The target was a DUF4176 domain-containing protein: MEILPIGSVVQLKNGDIKLMILNRAPLYNQDGVIGYFDYSACIYPAGKIEDQVYFFNNENIEKIYFKGYVDDQEKLFQEQYEEKIKNIQYPKFKVENE

The starting antibody Fv, numbered sequentially along each chain, was: VH: QVQLVQSGAEVKKPGSSVKVSCKASGGTFKEYVFSWVRQAPGQGLEWMGSILTNKGIPNYAQKFQGRVTITADESTSTAYMELSSLRSEDTAVYYCARTRIMKDRHWGQGTLVTVSS VL: DIQMTQSPSSVSASVGDRVTITCRASQGIGRRLNWYQQKPGKAPKLLIYAASNLQSGVPSRFSGSGSGTDFTLTISSLQPEDFATYYCQQGFNDLTFGQGTKVEIK

Computed backbone of the complex, before any changes:
């Protein structure tokens, strides 16, 4: 699955709120172990409140309501993304849908 | 549902090593972070290190770097913590905790390790 | 290192009292703050995660608030089973606990 642009609005499989994507390949620290997710996001439409962000992967997405802005810079980012991830030295974290 | 069962109490001499086990039961040992936390008598909780189970990637608290080894065995759903060069101040209850990434945390019952001459 | 400072170190209180425990981080940790209850001889029990989310099975008299550096655990009406030691724990980069707050019967 192609990486979604920032500004994309999605809903997760076990959620009923909309989230707007802020970052691709964000780092997360769990108990001193650093890994990454495909995305971090804020609540749509309220935005980022009190540093509250959500982390998830492509497989956690139930529905895409809006695909974010794609210009030549975003196209270049997406072309380079797979190589960046192949060279990333952190494990990819998974989110269980419980 | 998920329960973490730790190995039994141990009495050790200074300079020796101890290896404590933590077995997850009632569920599947998947991608989790197992953390080891100890508590000396009358003291607070002290993190020792953690491991991402399916990747075998540990991280250690600086205080214990060089003395602690944390491992995991997916086939037996068991995490291990080994502490070497034991001293009397290492006398403590050693806890394991299993955390689903960004989710809940479950604790083992604790393992008393007593270090005395 | 992130330092976690709890206040007070102990509280003497009666059943029915409102108890407030504070936790201060030496740097911003967002909402990456957990609260635990521990009784003698028992493992810690998670009460609150991500600053304000109540763990399943925890009574609603427990609540948490705060973000950044200042966090609060509140017990709205203390019950006999709530006499214990309470710890905050930052989960921003590693696992650092506060020194604990003992809630005792008055």
């Amino acid at each position: 699955m192609e990486i979604l642009p920032i500004g994309s609005v999605v809903q997760l499989k076990n959620g009923d709120i909309k989230l707007m994507i802020l970052n691709r390949a964000p780092l997360y620290n769990q108990d001193g172990v650093i890994g990454y997710f495909d995305y971090s996001a804020c609540i749509y439409p309220a935005g980022k409140i009190e540093d509250q962000v959500y982390f998830f992967n492509n497989e956690n997405i139930e529905k895409i309501y809006f695909k974010g802005y794609v210009d030549d810079q975003e196209k270049l980012f997406q072309e380079q993304y797979e190589e960046k991830i192949k060279n990333i030295q952190y494990p990819k974290f998974k989110v269980e849908n419980e | 549902q998920v329960q973490l069962v730790q190995s039994g109490a141990e009495v050790k001499k200074p300079g020796s090593s101890v290896k404590v086990s933590c077995k997850a039961s009632g569920g599947t040992f998947k991608e989790y972070v197992f953390s080891w936390v100890r508590q000396a008598p009358g003291q607070g909780l002290e993190w020792m290190g953690s491991i991402l189970t399916n990747k075998g990637i540990p991280n250690y608290a600086q205080k214990f770097q060089g003395r602690v080894t944390i491992t995991a065995d997916e086939s037996t759903s068991t995490a291990y913590m080994e502490l070497s060069s034991l001293r009397s101040e290492d006398t403590a209850v050693y806890y394991c905790a299993r955390t689903r990434i960004m989710k809940d945390r479950h604790w083992g019952q604790g393992t008393l390790v007593t270090v005395s001459s | 290192d992130i330092q976690m400072t709890q206040s007070p170190s102990s509280v003497s209180a009666s059943v029915g009292d409102r108890v407030t425990i504070t936790c201060r981080a030496s740097q911003g940790i967002g909402r990456r703050l957990n609260w635990y209850q521990q009784k003698p001889g028992k493992a810690p029990k998670l009460l609150i995660y991500a600053a304000s989310n109540l763990q399943s099975g925890v009574p609603s008299r427990f609540s948490g608030s705060g973000s950044g550096t200042d966090f609060t655990l509140t017990i709205s009406s203390l019950q006999p089973e709530d006499f214990a030691t309470y710890y905050c724990q930052q989960g921003f980069n590693d696992l650092t606990f506060g020194q604990g707050t003992k809630v005792e019967i008055k």

All structures, and every judgment of stronger, weaker or unchanged binding, were computed rather than measured.

## Mutant 1: heavy-chain 35

Against the target, heavy-chain Ser35Arg was predicted to perform far worse than the starting design. Serine had hydrogen-bonded to target Asp31, and the mutant could not be placed reliably. Although arginine complements aspartate in charge, it was probably too long for this site.

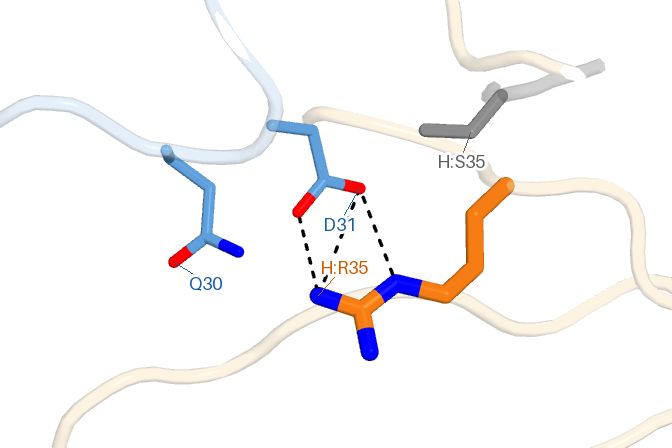
Heavy-chain Ser35Arg, with the old side chain gray, the new one orange, and target Gln30 and Asp31 blue. These views use one predicted model apiece and draw its polar contacts as dashes; the discussion ignores those that don't recur across predictions.

## Mutant 2: light-chain 32, 91 and 95

With light-chain Arg32Lys, Gly91Arg and Leu95Phe, the binder was expected to bind much more weakly than the starting design. Arg32 had rested against target Tyr28, hydrogen-bonding to it and to the Asn29 backbone, while Leu95 had touched target Asp31. No dependable complex emerged, and the three effects could not be separated.

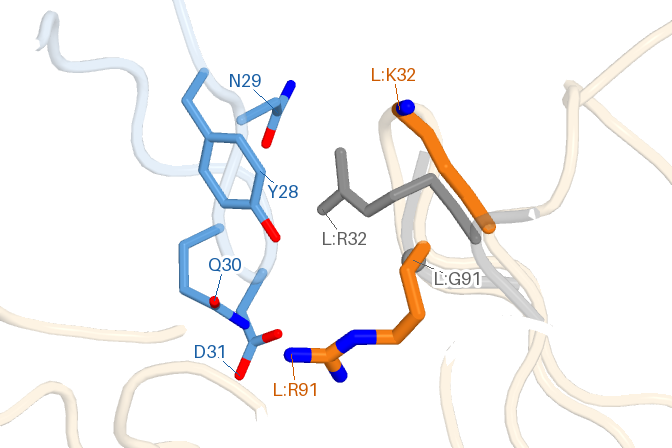
Light-chain Arg32Lys and Gly91Arg, overlaid on the earlier pose beside target Tyr28 through Asp31.

## Mutant 3: heavy-chain 99, light-chain 30 and 32

Under heavy-chain Thr99Arg with light-chain Gly30Arg and Arg32Leu, the modelled interaction was strongly disfavoured relative to the start, and its geometry was uncertain. Thr99 had hydrogen-bonded to target Asp31. Arginine may have crowded that spot, and leucine could not supply the side-chain hydrogen bonds of Arg32.

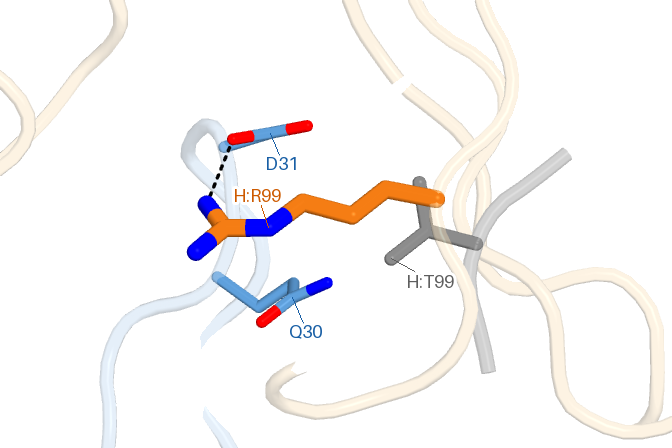
Heavy-chain Thr99Arg beside target Gln30 and Asp31.

## Mutant 4: heavy-chain 57, light-chain 32 and 94

Heavy-chain Ile57Leu with light-chain Arg32Phe and Asp94Asn was predicted to perform far below the starting design, with no trustworthy binding arrangement. Ile57 had lain against target Pro91, while Asp94 had only grazed the target. Losing the polar group of Arg32 was a plausible but unisolated cause.

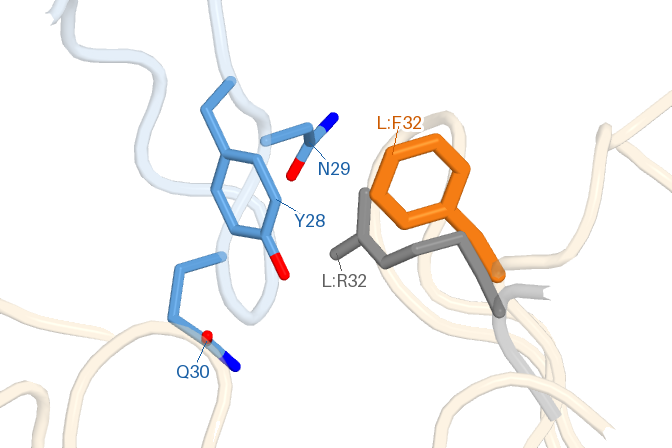
Light-chain Arg32Phe near target Tyr28, Asn29 and Gln30.

## Mutant 5: heavy-chain 33, 51 and 102

Heavy-chain Val33Ile, Ile51Val and Met102Asp gave much weaker predicted binding than the start. Met102, in CDR-H3, had nestled among target Tyr28, Phe37 and Phe55, its backbone bonding to target Gln30. Aspartate made only a hydrogen bond to Tyr28, suggesting that charge suited this aromatic patch poorly. Ile33 added contact with target Val33, but losses elsewhere included the salt bridge from heavy-chain Arg100 to target Glu98.

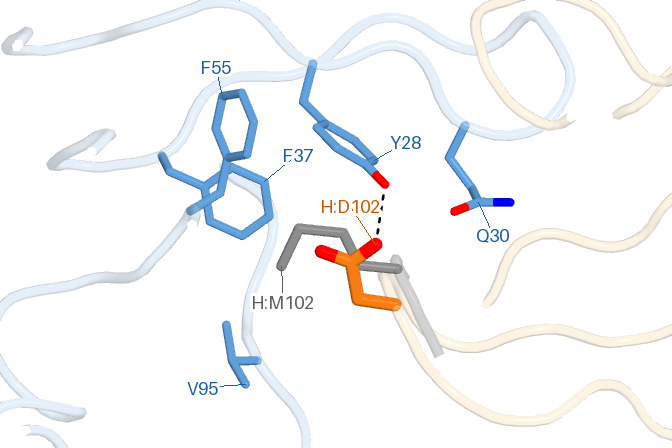
Heavy-chain Met102Asp among target Tyr28, Phe37 and Phe55.

## Mutant 6: heavy-chain 50 and 102, light-chain 95

With heavy-chain Ser50Phe and Met102Ile plus light-chain Leu95Glu, computed binding was heavily disfavoured compared with the start, and no convincing complex formed. Ser50 and Leu95 had both contacted target Asp31. A bulky ring or a like charge there could have been harmful, so isoleucine at 102 could not be judged alone.

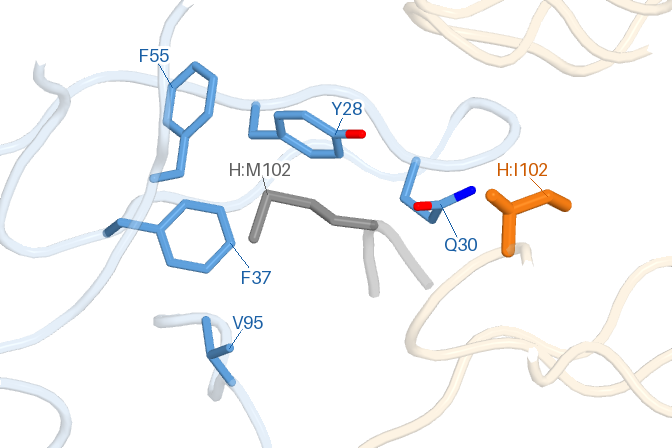
Heavy-chain Met102Ile, overlaid on the earlier pose near target Tyr28, Phe37 and Phe55.

## Mutant 7: heavy-chain 105

Heavy-chain Arg105Phe was predicted to perform far worse than the starting design. Arginine had formed a salt bridge with target Asp31, which an uncharged ring cannot do. The mutant's placement became uncertain, suggesting that this charge pair anchored the interface.

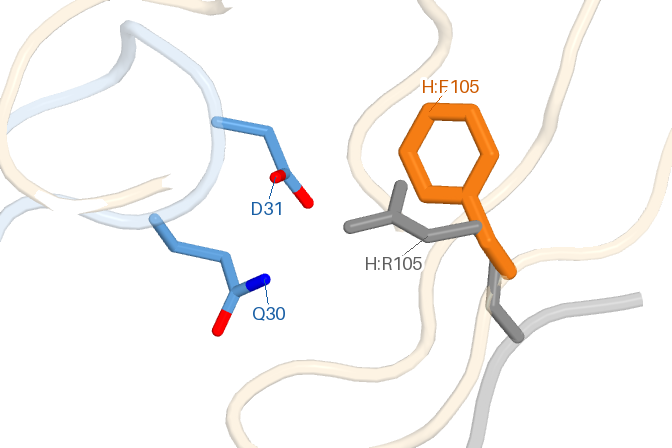
Heavy-chain Arg105Phe beside target Gln30 and Asp31.

## Mutant 8: heavy-chain 102, light-chain 30 and 92

Carrying heavy-chain Met102Leu with light-chain Gly30Ile and Phe92Tyr, this binder was expected to bind more strongly than the start, and all three mutations were kept. Leucine, hydrophobic like methionine, preserved contact with the target's aromatic patch and the backbone bond to Gln30. Tyr92 bonded through its backbone to target Asn29, while Ile30 only brushed target Asp51. Some neighbouring packing was lost, and no single mutation could be credited.

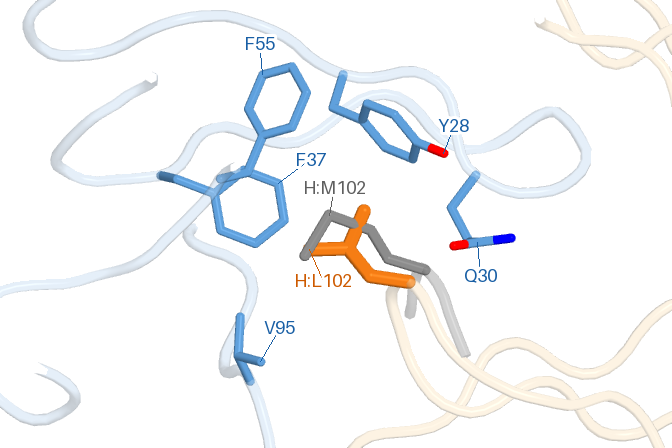
Heavy-chain Met102Leu among target Tyr28, Phe37 and Phe55.

## Mutant 9: heavy-chain 101

Under heavy-chain Ile101Leu, the modelled interaction was strongly disfavoured relative to the best design so far. Leucine still touched target Gln30, Phe37 and Phe93. Despite gains elsewhere, however, neighbouring Leu102 lost its backbone bond to target Gln30 and its contact with Phe37. Isoleucine's branching near the backbone may have held the loop in shape.

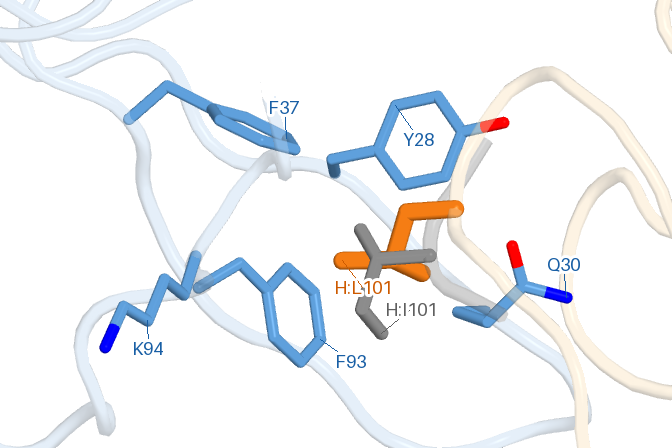
Heavy-chain Ile101Leu near target Gln30, Phe37 and Phe93.

## Mutant 10: heavy-chain 31

Heavy-chain Glu31Gln was predicted to outperform the best design so far and was carried forward. In CDR-H1, glutamate had simply leaned on target Lys94. Glutamine hydrogen-bonded to the backbone of target Lys92 and Lys94 and lay against Phe93. Its amide both donates and accepts hydrogen bonds, which probably suited this exposed backbone.

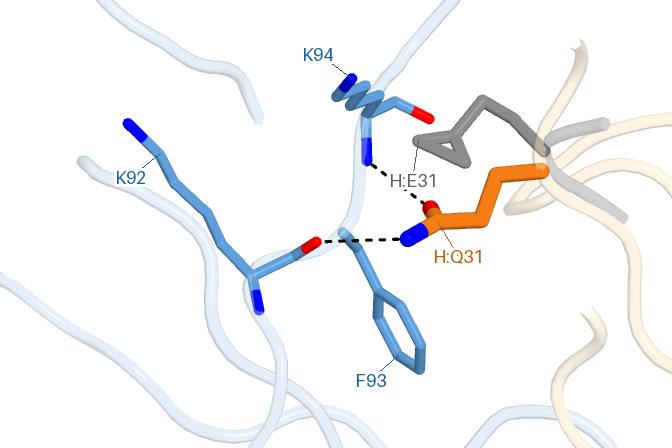
Heavy-chain Glu31Gln beside target Lys92, Phe93 and Lys94.

## Mutant 11: heavy-chain 101, light-chain 32 and 94

Heavy-chain Ile101Pro with light-chain Arg32Gly and Asp94Gln gave far weaker predicted binding than the best design so far, and no reliable structure. Proline may have distorted the loop facing target Phe37 and Phe93, while glycine removed the side chain that had engaged target Tyr28 and Asn29.

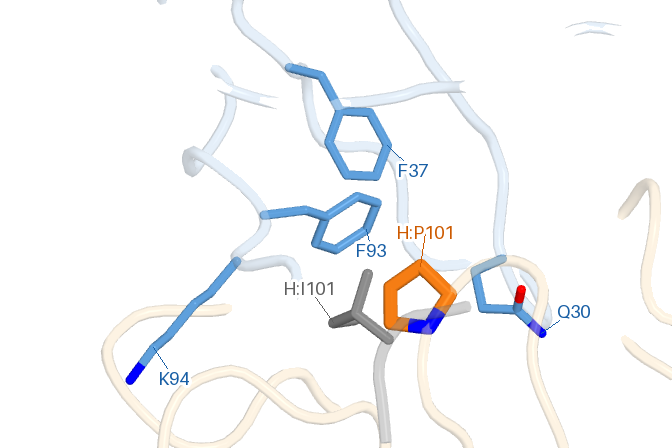
Heavy-chain Ile101Pro near target Gln30, Phe37 and Phe93.

## Mutant 12: heavy-chain 31 and 105, light-chain 94

Under heavy-chain Gln31Glu and Arg105Lys with light-chain Asp94Gly, computed binding was essentially unaffected, so the best design so far stood. Lysine preserved the salt bridge to target Asp31, whereas Glu31 retained only the bond to the target Lys94 backbone. Light-chain Gly94 and Gly91 gained backbone bonds to target Asn29, perhaps offsetting the losses.

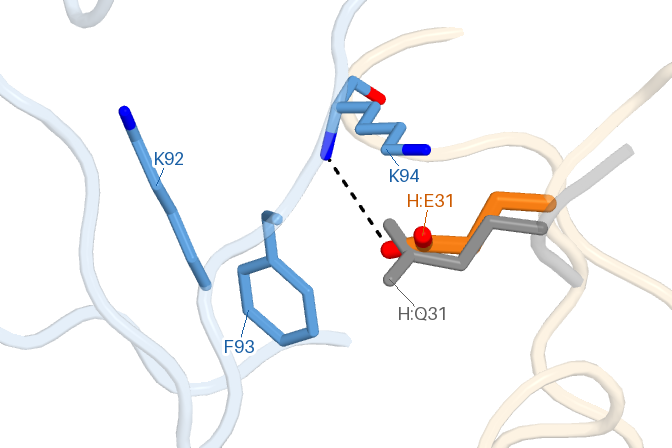
Heavy-chain Gln31Glu beside target Lys92, Phe93 and Lys94.

## Mutant 13: heavy-chain 99

Heavy-chain Thr99Ile was predicted to perform far worse than the best design so far. Isoleucine still fitted against target Gln30 and Asp31 but lacked the hydroxyl that had bonded to Asp31. Heavy-chain Ser35 picked up a bond to that aspartate, apparently without compensating.

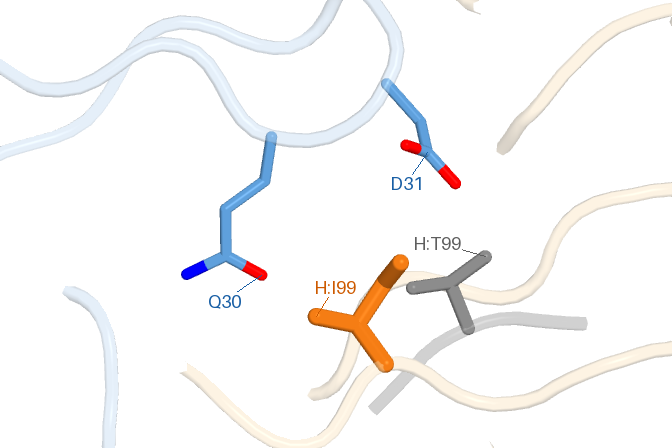
Heavy-chain Thr99Ile beside target Gln30 and Asp31.

## Mutant 14: heavy-chain 29 and 35, light-chain 94

With heavy-chain Phe29Tyr and Ser35Ile plus light-chain Asp94Gly, the binder was expected to bind about as strongly as the best design so far and was not kept. Tyr29 made no lasting contact, Ile35 settled against target Asp31, and the light-chain glycine bonds to target Asn29 reappeared. Heavy-chain Thr99 lost packing against target Gln30 and Asp31, possibly cancelling these gains.

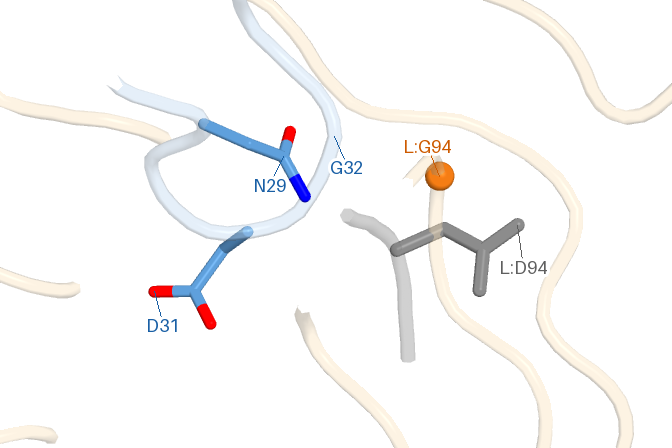
Light-chain Asp94Gly near target Asn29, Asp31 and Gly32.

## Mutant 15: heavy-chain 99 and 101, light-chain 91

Under heavy-chain Thr99Tyr and Ile101Trp with light-chain Gly91Asn, predicted binding was greatly disfavoured against the best design so far, and the complex could not be modelled with confidence. Thr99 and Ile101 had both fitted against target Gln30, where large rings probably lacked room.

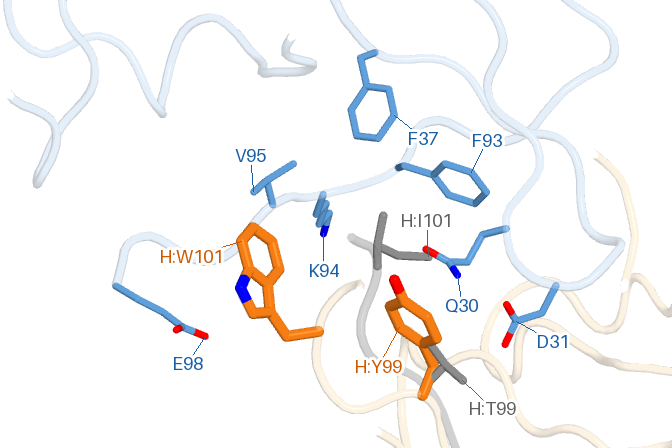
Heavy-chain Ile101Trp and Thr99Tyr, overlaid on the earlier pose near target Gln30, Asp31, Phe37 and Phe93.

## Mutant 16: heavy-chain 35 and 99, light-chain 94

Heavy-chain Ser35Ile and Thr99Ile with light-chain Asp94Gly were predicted to improve on the best design so far, and all were kept. Both isoleucines pressed against target Asp31, although the threonine hydrogen bond was gone. Light-chain Gly91 and Gly94 bonded to target Asn29, and heavy-chain Ser50 replaced Asn59 in packing against target Gly32.

Thr99Ile had been very harmful alone, and its two partners had appeared in a neutral mutant. The isoleucines may have fitted better as a pair, but the contacts did not fully explain the reversal.

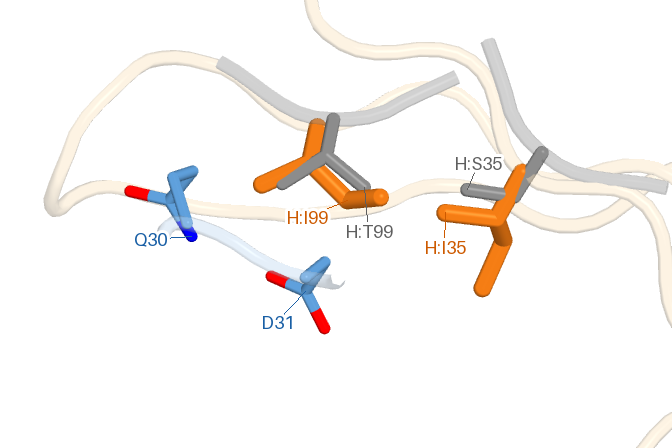
Heavy-chain Thr99Ile and Ser35Ile beside target Gln30 and Asp31.

## What the predictions favoured

Mutant 16 was the best overall, with far better predicted binding than the start. It carried heavy-chain Glu31Gln, Ser35Ile, Thr99Ile and Met102Leu, and light-chain Gly30Ile, Phe92Tyr and Asp94Gly.

Its sequence was: VH: QVQLVQSGAEVKKPGSSVKVSCKASGGTFKQYVFIWVRQAPGQGLEWMGSILTNKGIPNYAQKFQGRVTITADESTSTAYMELSSLRSEDTAVYYCARIRILKDRHWGQGTLVTVSS VL: DIQMTQSPSSVSASVGDRVTITCRASQGIIRRLNWYQQKPGKAPKLLIYAASNLQSGVPSRFSGSGSGTDFTLTISSLQPEDFATYYCQQGYNGLTFGQGTKVEIK

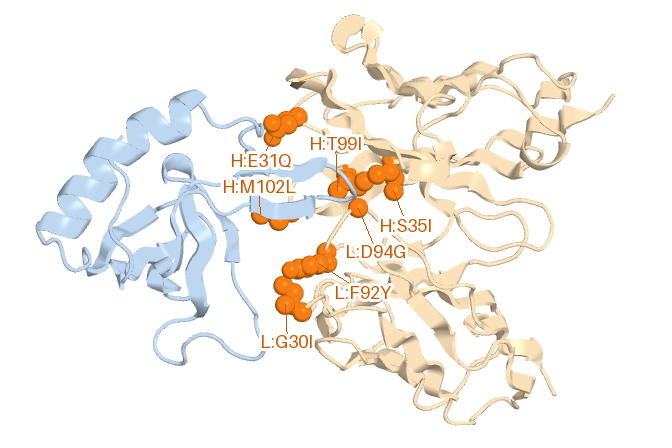
The final complex, with the target pale blue, the binder pale orange and the mutated side chains as orange spheres.

Around target Asp31, the predictions favoured a positive charge at heavy-chain 105, with isoleucines at heavy-chain 35 and 99 when combined with light-chain Gly94. Without those partners, threonine was preferred at 99. The target's Tyr28, Phe37, Phe55 and Phe93 were best matched by aliphatic heavy-chain Ile101 and Leu102.

Favoured hydrogen bonds ran from heavy-chain Gln31 to the backbone of target Lys92 and Lys94, from light-chain Arg32 to target Tyr28 and Asn29, and from the light-chain Gly91 and Gly94 backbones to that same asparagine.

The predictions argued against arginine at heavy-chain 35, leucine at 101 and loss of charge at 105. Less certainly, because the mutations came in groups, they also disfavoured very large residues at heavy-chain 50, 99 and 101, acidic residues at heavy-chain 102 or light-chain 95, and replacing light-chain Arg32 or Gly91.